Engineer: The target is the pilus assembly protein HicB from Acetobacter: MAQQTNGRYVVGSLSCDDAITGFWGETLDDGRYLPRRFDSENEANAAIREMADKTLEAYHRGNMASPSSVDDFTVADASSPIIATMLEETFPDLVQDAPSPTENHPTP

The starting nanobody, numbered sequentially along its chain, is: QVQLVESGGGLVQAGGSLRLSCAASGFTVSRYLMGWYRQAPGKQRELVAAIFLNYPPKYADFVKGRFTISRGNAKNTVYLQMNSLSVEDTAVYYCATVRARRPGGLYGTYWGQGTQVTVSS

Structure prediction before any mutation:
Amino acid sequence: MAQQTNGRYVVGSLSCDDAITGFWGETLDDGRYLPRRFDSENEANAAIREMADKTLEAYHRGNMASPSSVDDFTVADASSPIIATMLEETFPDLVQDAPSPTENHPTP
Amino acid sequence: QVQLVESGGGLVQAGGSLRLSCAASGFTVSRYLMGWYRQAPGKQRELVAAIFLNYPPKYADFVKGRFTISRGNAKNTVYLQMNSLSVEDTAVYYCATVRARRPGGLYGTYWGQGTQVTVSS
């Protein structure tokens, strides 16, 4: 239902058997956690490479135990019916119709 | 070597039931999204039901509690139990999954050949 508001592409996280187990997200100012969107495959791949480079630098400085590799991620097309299904399953805020989560939900 | 083979379709009267099966090979169904999609003539392919990891199964709104998706892990098979069928359910039903290609590649979408479901009034 909610598709391509800010870009067509998303970045998926991979398991060792090439299953997509999740996607990169971002928290909006209103508190919603939504998929991070990219306008092109090239932008998504550049973000993956930047992440890998930054984690490798942190590893060499001793600030990180294990760097991420570009091979830990894939670019996916959010307009694909199968990818759209996965996004809706993994991002509950994507399917909500309310714009603000100023919720009255008490913690138990 | 990923293969998906649907079965269980056929001709059924309105109000009847069918059980579709999707036998998978080349991967383990419990580790991937497994979905049923359908396409009626002149329409776009649409989600019917999906099962993904430990998330609750997802159903399209038109299912209205009539269908149930499940996994039979011992047989590496995904099922769609379809009850209270109506003529609007007539379509080709497809089993589908995705796998990523490495390194730095696009994902691969895998579809079965489809199984025809025809509901007569």

Analyst: The structures here are modelled, so every effect on binding is a prediction rather than a measurement.

Engineer: How does R99→S affect the binder's recognition of the target?

Analyst: Predicted recognition is essentially the same, so the parent sequence, our best so far, stays. In CDR3, R99 forms a salt bridge with target D18, whereas serine finds no lasting partner. That bridge appears dispensable.

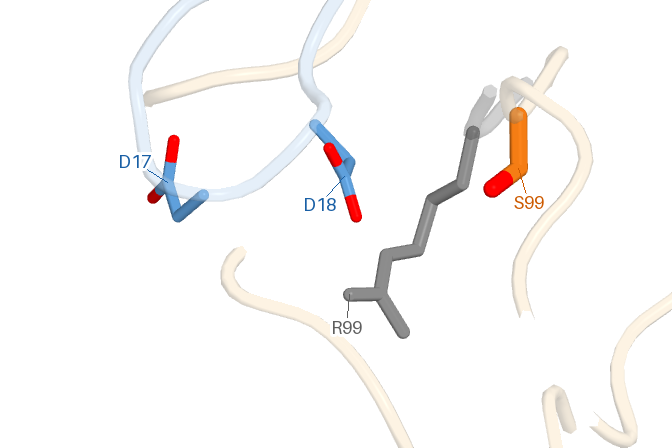
R99→S is shown near target D17 and D18, with the old side chain gray, the new one orange and target residues blue. In every panel, a dashed line is a polar contact in that particular model; some don't hold up in repeat predictions, and the text doesn't count them.

Engineer: Does L53→G + R102→A reduce affinity?

Analyst: Yes, predicted affinity falls. In the parent sequence, CDR2's L53 grazes target T21, while CDR3's R102 salt-bridges target D18 and hydrogen-bonds to the S15 backbone. The variant cannot be placed reliably. Losing the arginine may be the cost, but this step doesn't separate the changes.

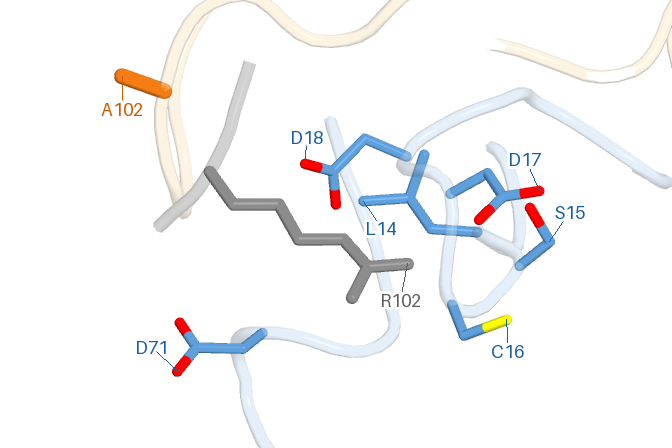
R102→A is shown near target S15 and D18.

Engineer: Does A50→H compromise recognition?

Analyst: Yes, it is predicted to. A50 in CDR2 lightly brushes target T85. Histidine may be too bulky there, though no dependable model of the complex confirms it.

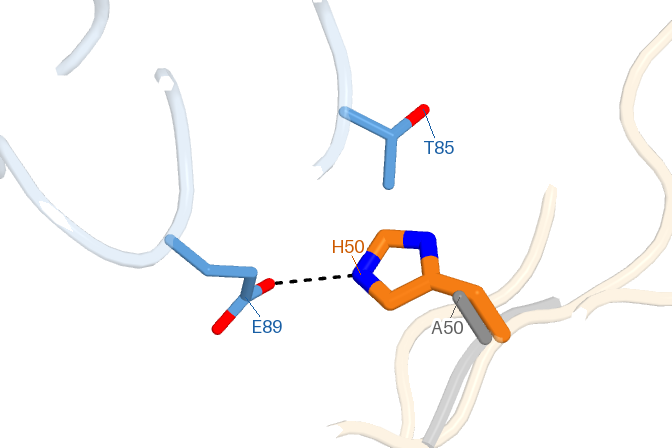
A50→H is shown near target T85 and E89.

Engineer: What does G105→M + Y107→F do to recognition?

Analyst: Predicted recognition suffers. In CDR3, the G105 backbone hydrogen-bonds to target T74, and Y107 rests against target A76, D77 and I83. The variant's placement is uncertain, and losing either glycine's flexibility or tyrosine's hydroxyl could be responsible.

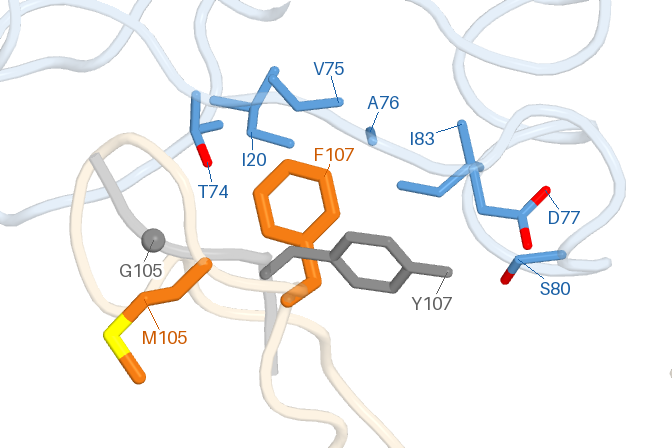
G105→M + Y107→F is shown near target T74, A76, D77 and I83.

Engineer: Does Y55→R + L106→M lower affinity?

Analyst: Yes, computed affinity drops. CDR2's Y55 lies against target E89 and T90, and CDR3's L106 skims target E41, T74 and V75. Arginine might seem a good partner for E89, but no convincing binding arrangement emerges, leaving the cause unresolved.

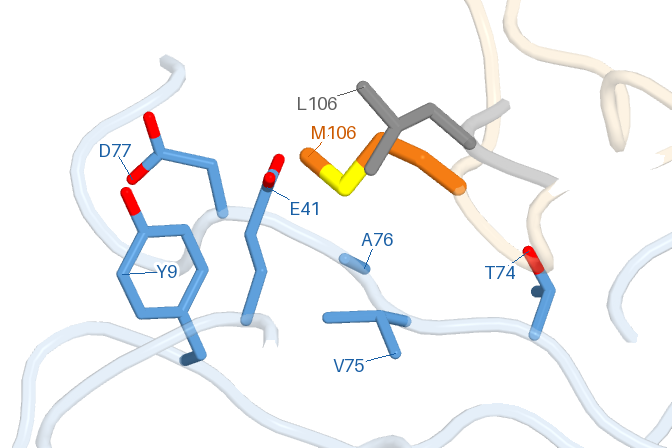
L106→M is shown near target E41, T74 and V75.

Engineer: Is recognition compromised by P103→Y + T109→L?

Analyst: Yes, the prediction is worse. Both sit in CDR3, with P103 just reaching target D71 and T109 against target I82. Proline may help shape the loop, but without a reliable structure or separate variants, neither change can take the blame.

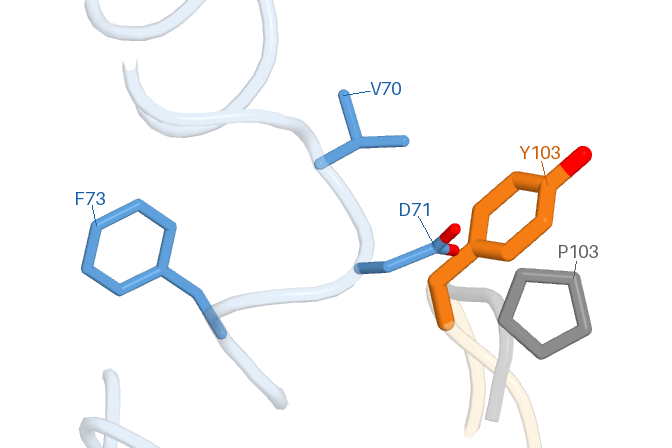
P103→Y is shown near target V70, D71 and F73.

Engineer: Can you explain the effect of Y32→R on recognition?

Analyst: Modelled recognition is about the same, so the starting design remains the parent sequence. CDR1's Y32 hydrogen-bonds to the backbone of target D17 and touches A19. Arginine keeps neither contact, and binder A100 loses its hold on target L14 and D18. New packing of binder L106 against target Y9 and V75 may compensate.

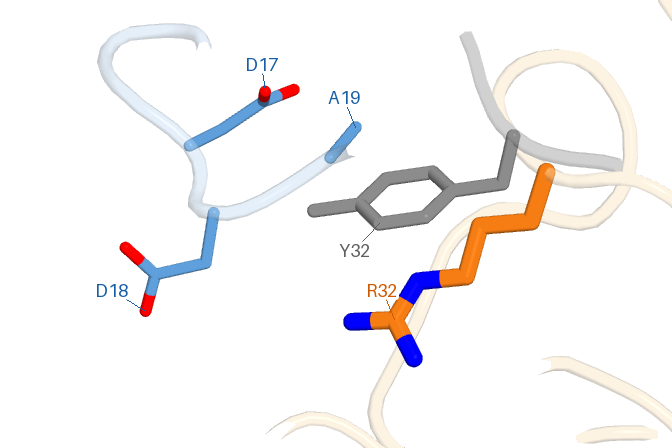
Y32→R is shown near target D17, D18 and A19.

Engineer: Does L33→F reduce affinity?

Analyst: No, it raises predicted affinity greatly and enters the parent sequence. L33 in CDR1 meets the target's helical residues T85 and M86. Phenylalanine keeps both and also reaches I82, suggesting that the larger ring fills this mostly hydrophobic surface better. Binder F52 and L53 also settle against target T21, and binder K58 against target T85.

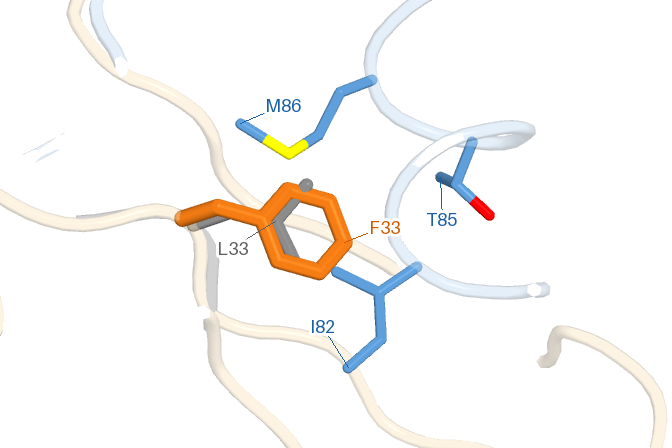
L33→F is shown near target I82, T85 and M86.

Engineer: Does T109→D compromise recognition?

Analyst: No, predicted recognition improves, and the change is kept. Aspartate preserves this CDR3 position's contact with target I82 and adds a hydrogen bond to S80. A short polar acceptor seems to suit the edge of the hydrophobic patch, offering a bond the earlier leucine could not make.

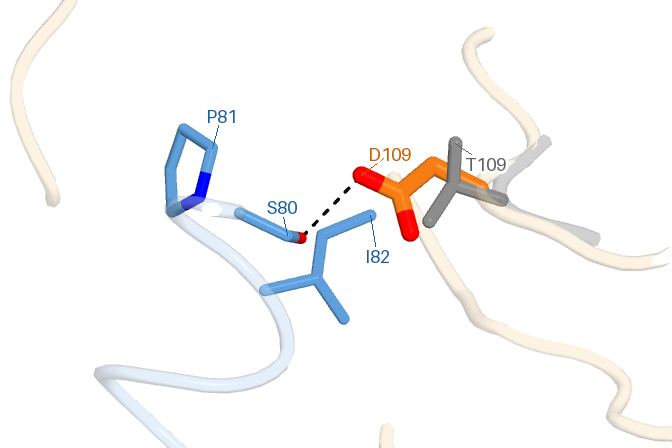
T109→D is shown near target S80, P81 and I82.

Engineer: How does recognition respond to Y55→L + V98→F?

Analyst: It improves in the prediction, and both changes carry forward. In CDR3, V98 contacts target I20, I82, I83 and M86. Phenylalanine gives up I82 but may fill the space among the others more snugly. In CDR2, L55 retains target E89 and lets go of T90. Neither change can be credited alone.

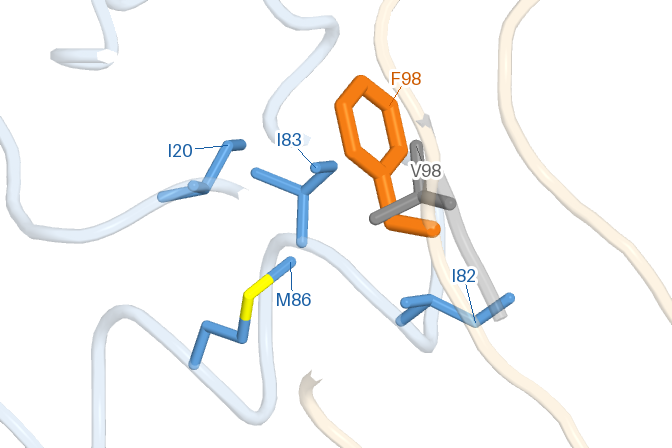
V98→F is shown near target I20, I82, I83 and M86.

Engineer: Does Y32→K + Y107→P weaken affinity?

Analyst: Yes, expected affinity declines. K32 swaps tyrosine's hydrogen bond to the target D17 backbone for a salt bridge, while binder R31 loses its own bridge to D17. Y107, which now hydrogen-bonds to target E41, becomes a proline with no persistent contact. Since position 32 tolerates arginine in an earlier step, proline is the likelier cause, though that is an inference.

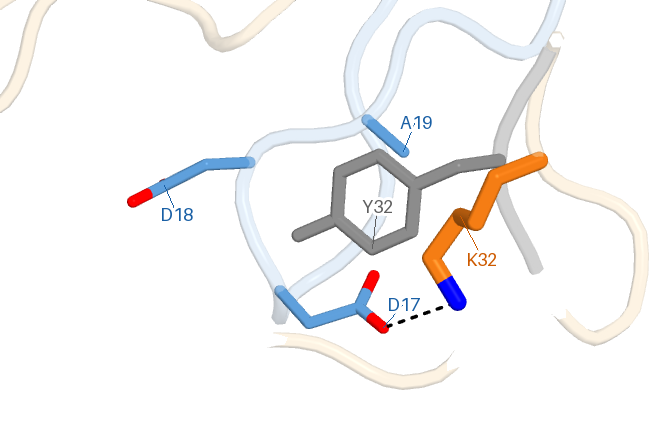
Y32→K is shown near target D17, D18 and A19.

Engineer: Does A100→H impair recognition?

Analyst: Yes, predicted recognition is far worse. CDR3's A100 nestles against target L14 and T74, and its backbone hydrogen-bonds to that of target D18. Histidine keeps the packing and even bonds to T74, but the backbone link disappears. Its bulk probably pushes the loop out of position.

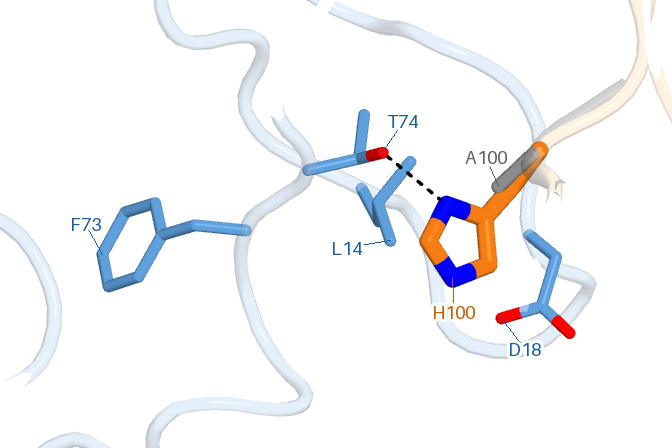
A100→H is shown near target L14, D18, F73 and T74.

Engineer: What effect does Y32→H + P56→E have on recognition?

Analyst: Essentially none is predicted, so the parent sequence stands. Histidine reproduces tyrosine's contacts with target D17 and A19, including the hydrogen bond to the backbone. CDR2 position 56 only grazes target E89, whether it holds proline or glutamate.

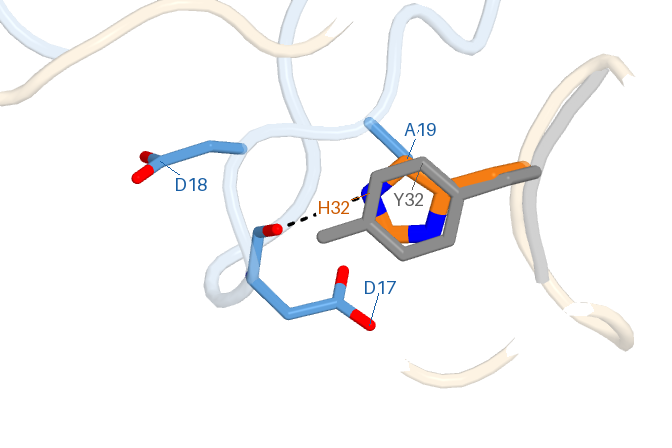
Y32→H is shown near target D17, D18 and A19.

Engineer: Does A100→Y reduce affinity?

Analyst: Yes, predicted affinity falls sharply. Like histidine, tyrosine still touches target L14 and T74 but loses the backbone bond to D18. That bond also vanishes with R99→S and Y32→R in the starting design at no evident cost, so crowding probably matters beyond the bond itself.

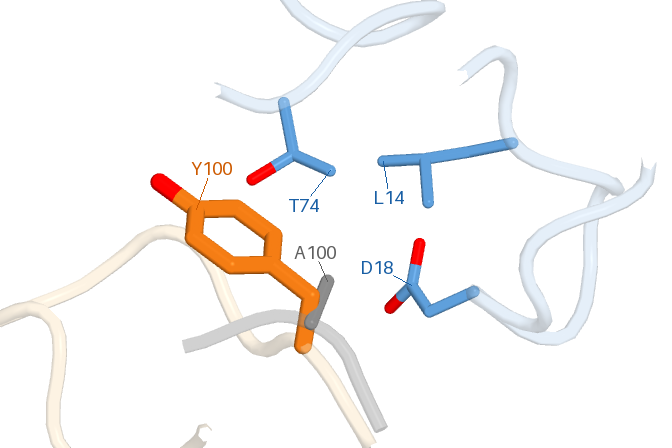
A100→Y is shown near target L14, D18 and T74.

Engineer: Does L55→N + A100→H compromise recognition?

Analyst: Yes, modelled recognition is worse. H100 again bonds to target T74 and lacks the backbone link to D18. N55 scarcely reaches target E89, and binder F52 loses target E89 and T90, although binder K58 gains a salt bridge to E89. Given its effect alone, histidine probably accounts for the decline.

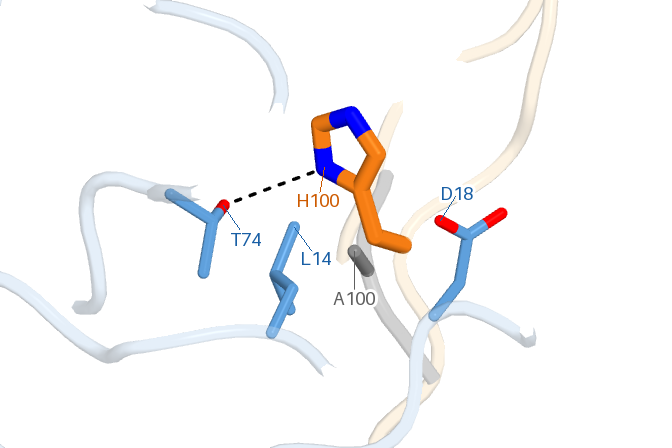
A100→H is shown near target L14, D18 and T74.

Engineer: How does R99→S affect recognition in the current parent sequence?

Analyst: Predicted recognition again looks much the same, and the change is not kept. R99 now simply leans on target D18, which serine hardly reaches, while binder Y107 gains a hydrogen bond to the target V75 backbone. The arginine seems to add little in either background.

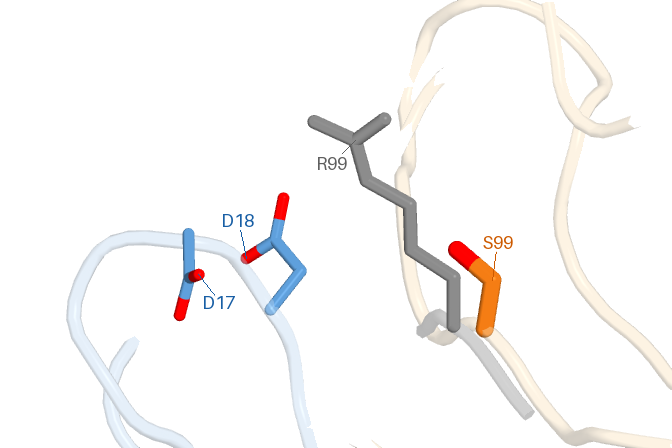
R99→S is shown near target D17 and D18.

Engineer: Which design ranks highest overall?

Analyst: The one carrying L33→F + Y55→L + V98→F + T109→D. It is predicted to bind far better than the start, with moderate confidence in its modelled interface. Its sequence is: QVQLVESGGGLVQAGGSLRLSCAASGFTVSRYFMGWYRQAPGKQRELVAAIFLNLPPKYADFVKGRFTISRGNAKNTVYLQMNSLSVEDTAVYYCATFRARRPGGLYGDYWGQGTQVTVSS

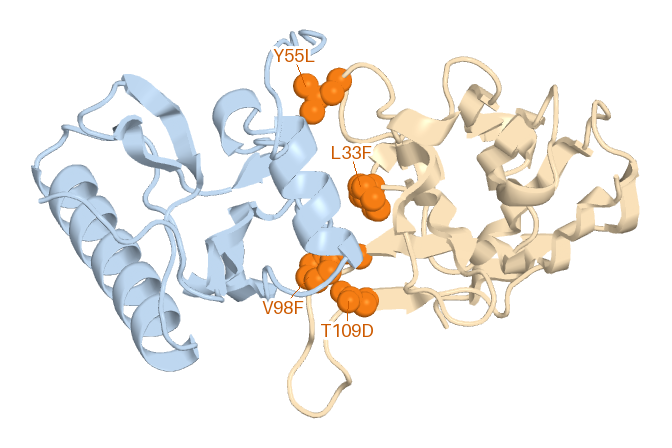
The final complex is shown with the target pale blue, the binder pale orange and side chains that differ from the start as orange spheres.

Engineer: What does this target want from a binder?

Analyst: The predictions favor hydrophobic and aromatic side chains over the target's helical I82, I83, T85 and M86 and nearby I20. Binder F33 is the clearest case, joined by F52, F98 and framework residues Y37, L47 and W111, though F98's benefit is seen only together with L55.

Around that core, they favor polar partners: binder D109 for target S80, binder R31 and R102 for target D17 and D18, and binder K58 for target E88. Binder positions 32, 56 and 99 appear more tolerant.

They disfavor bulky rings in place of the binder's A50 and especially A100. Replacing R102, G105 or Y107 also looks risky, although that evidence comes only from paired changes.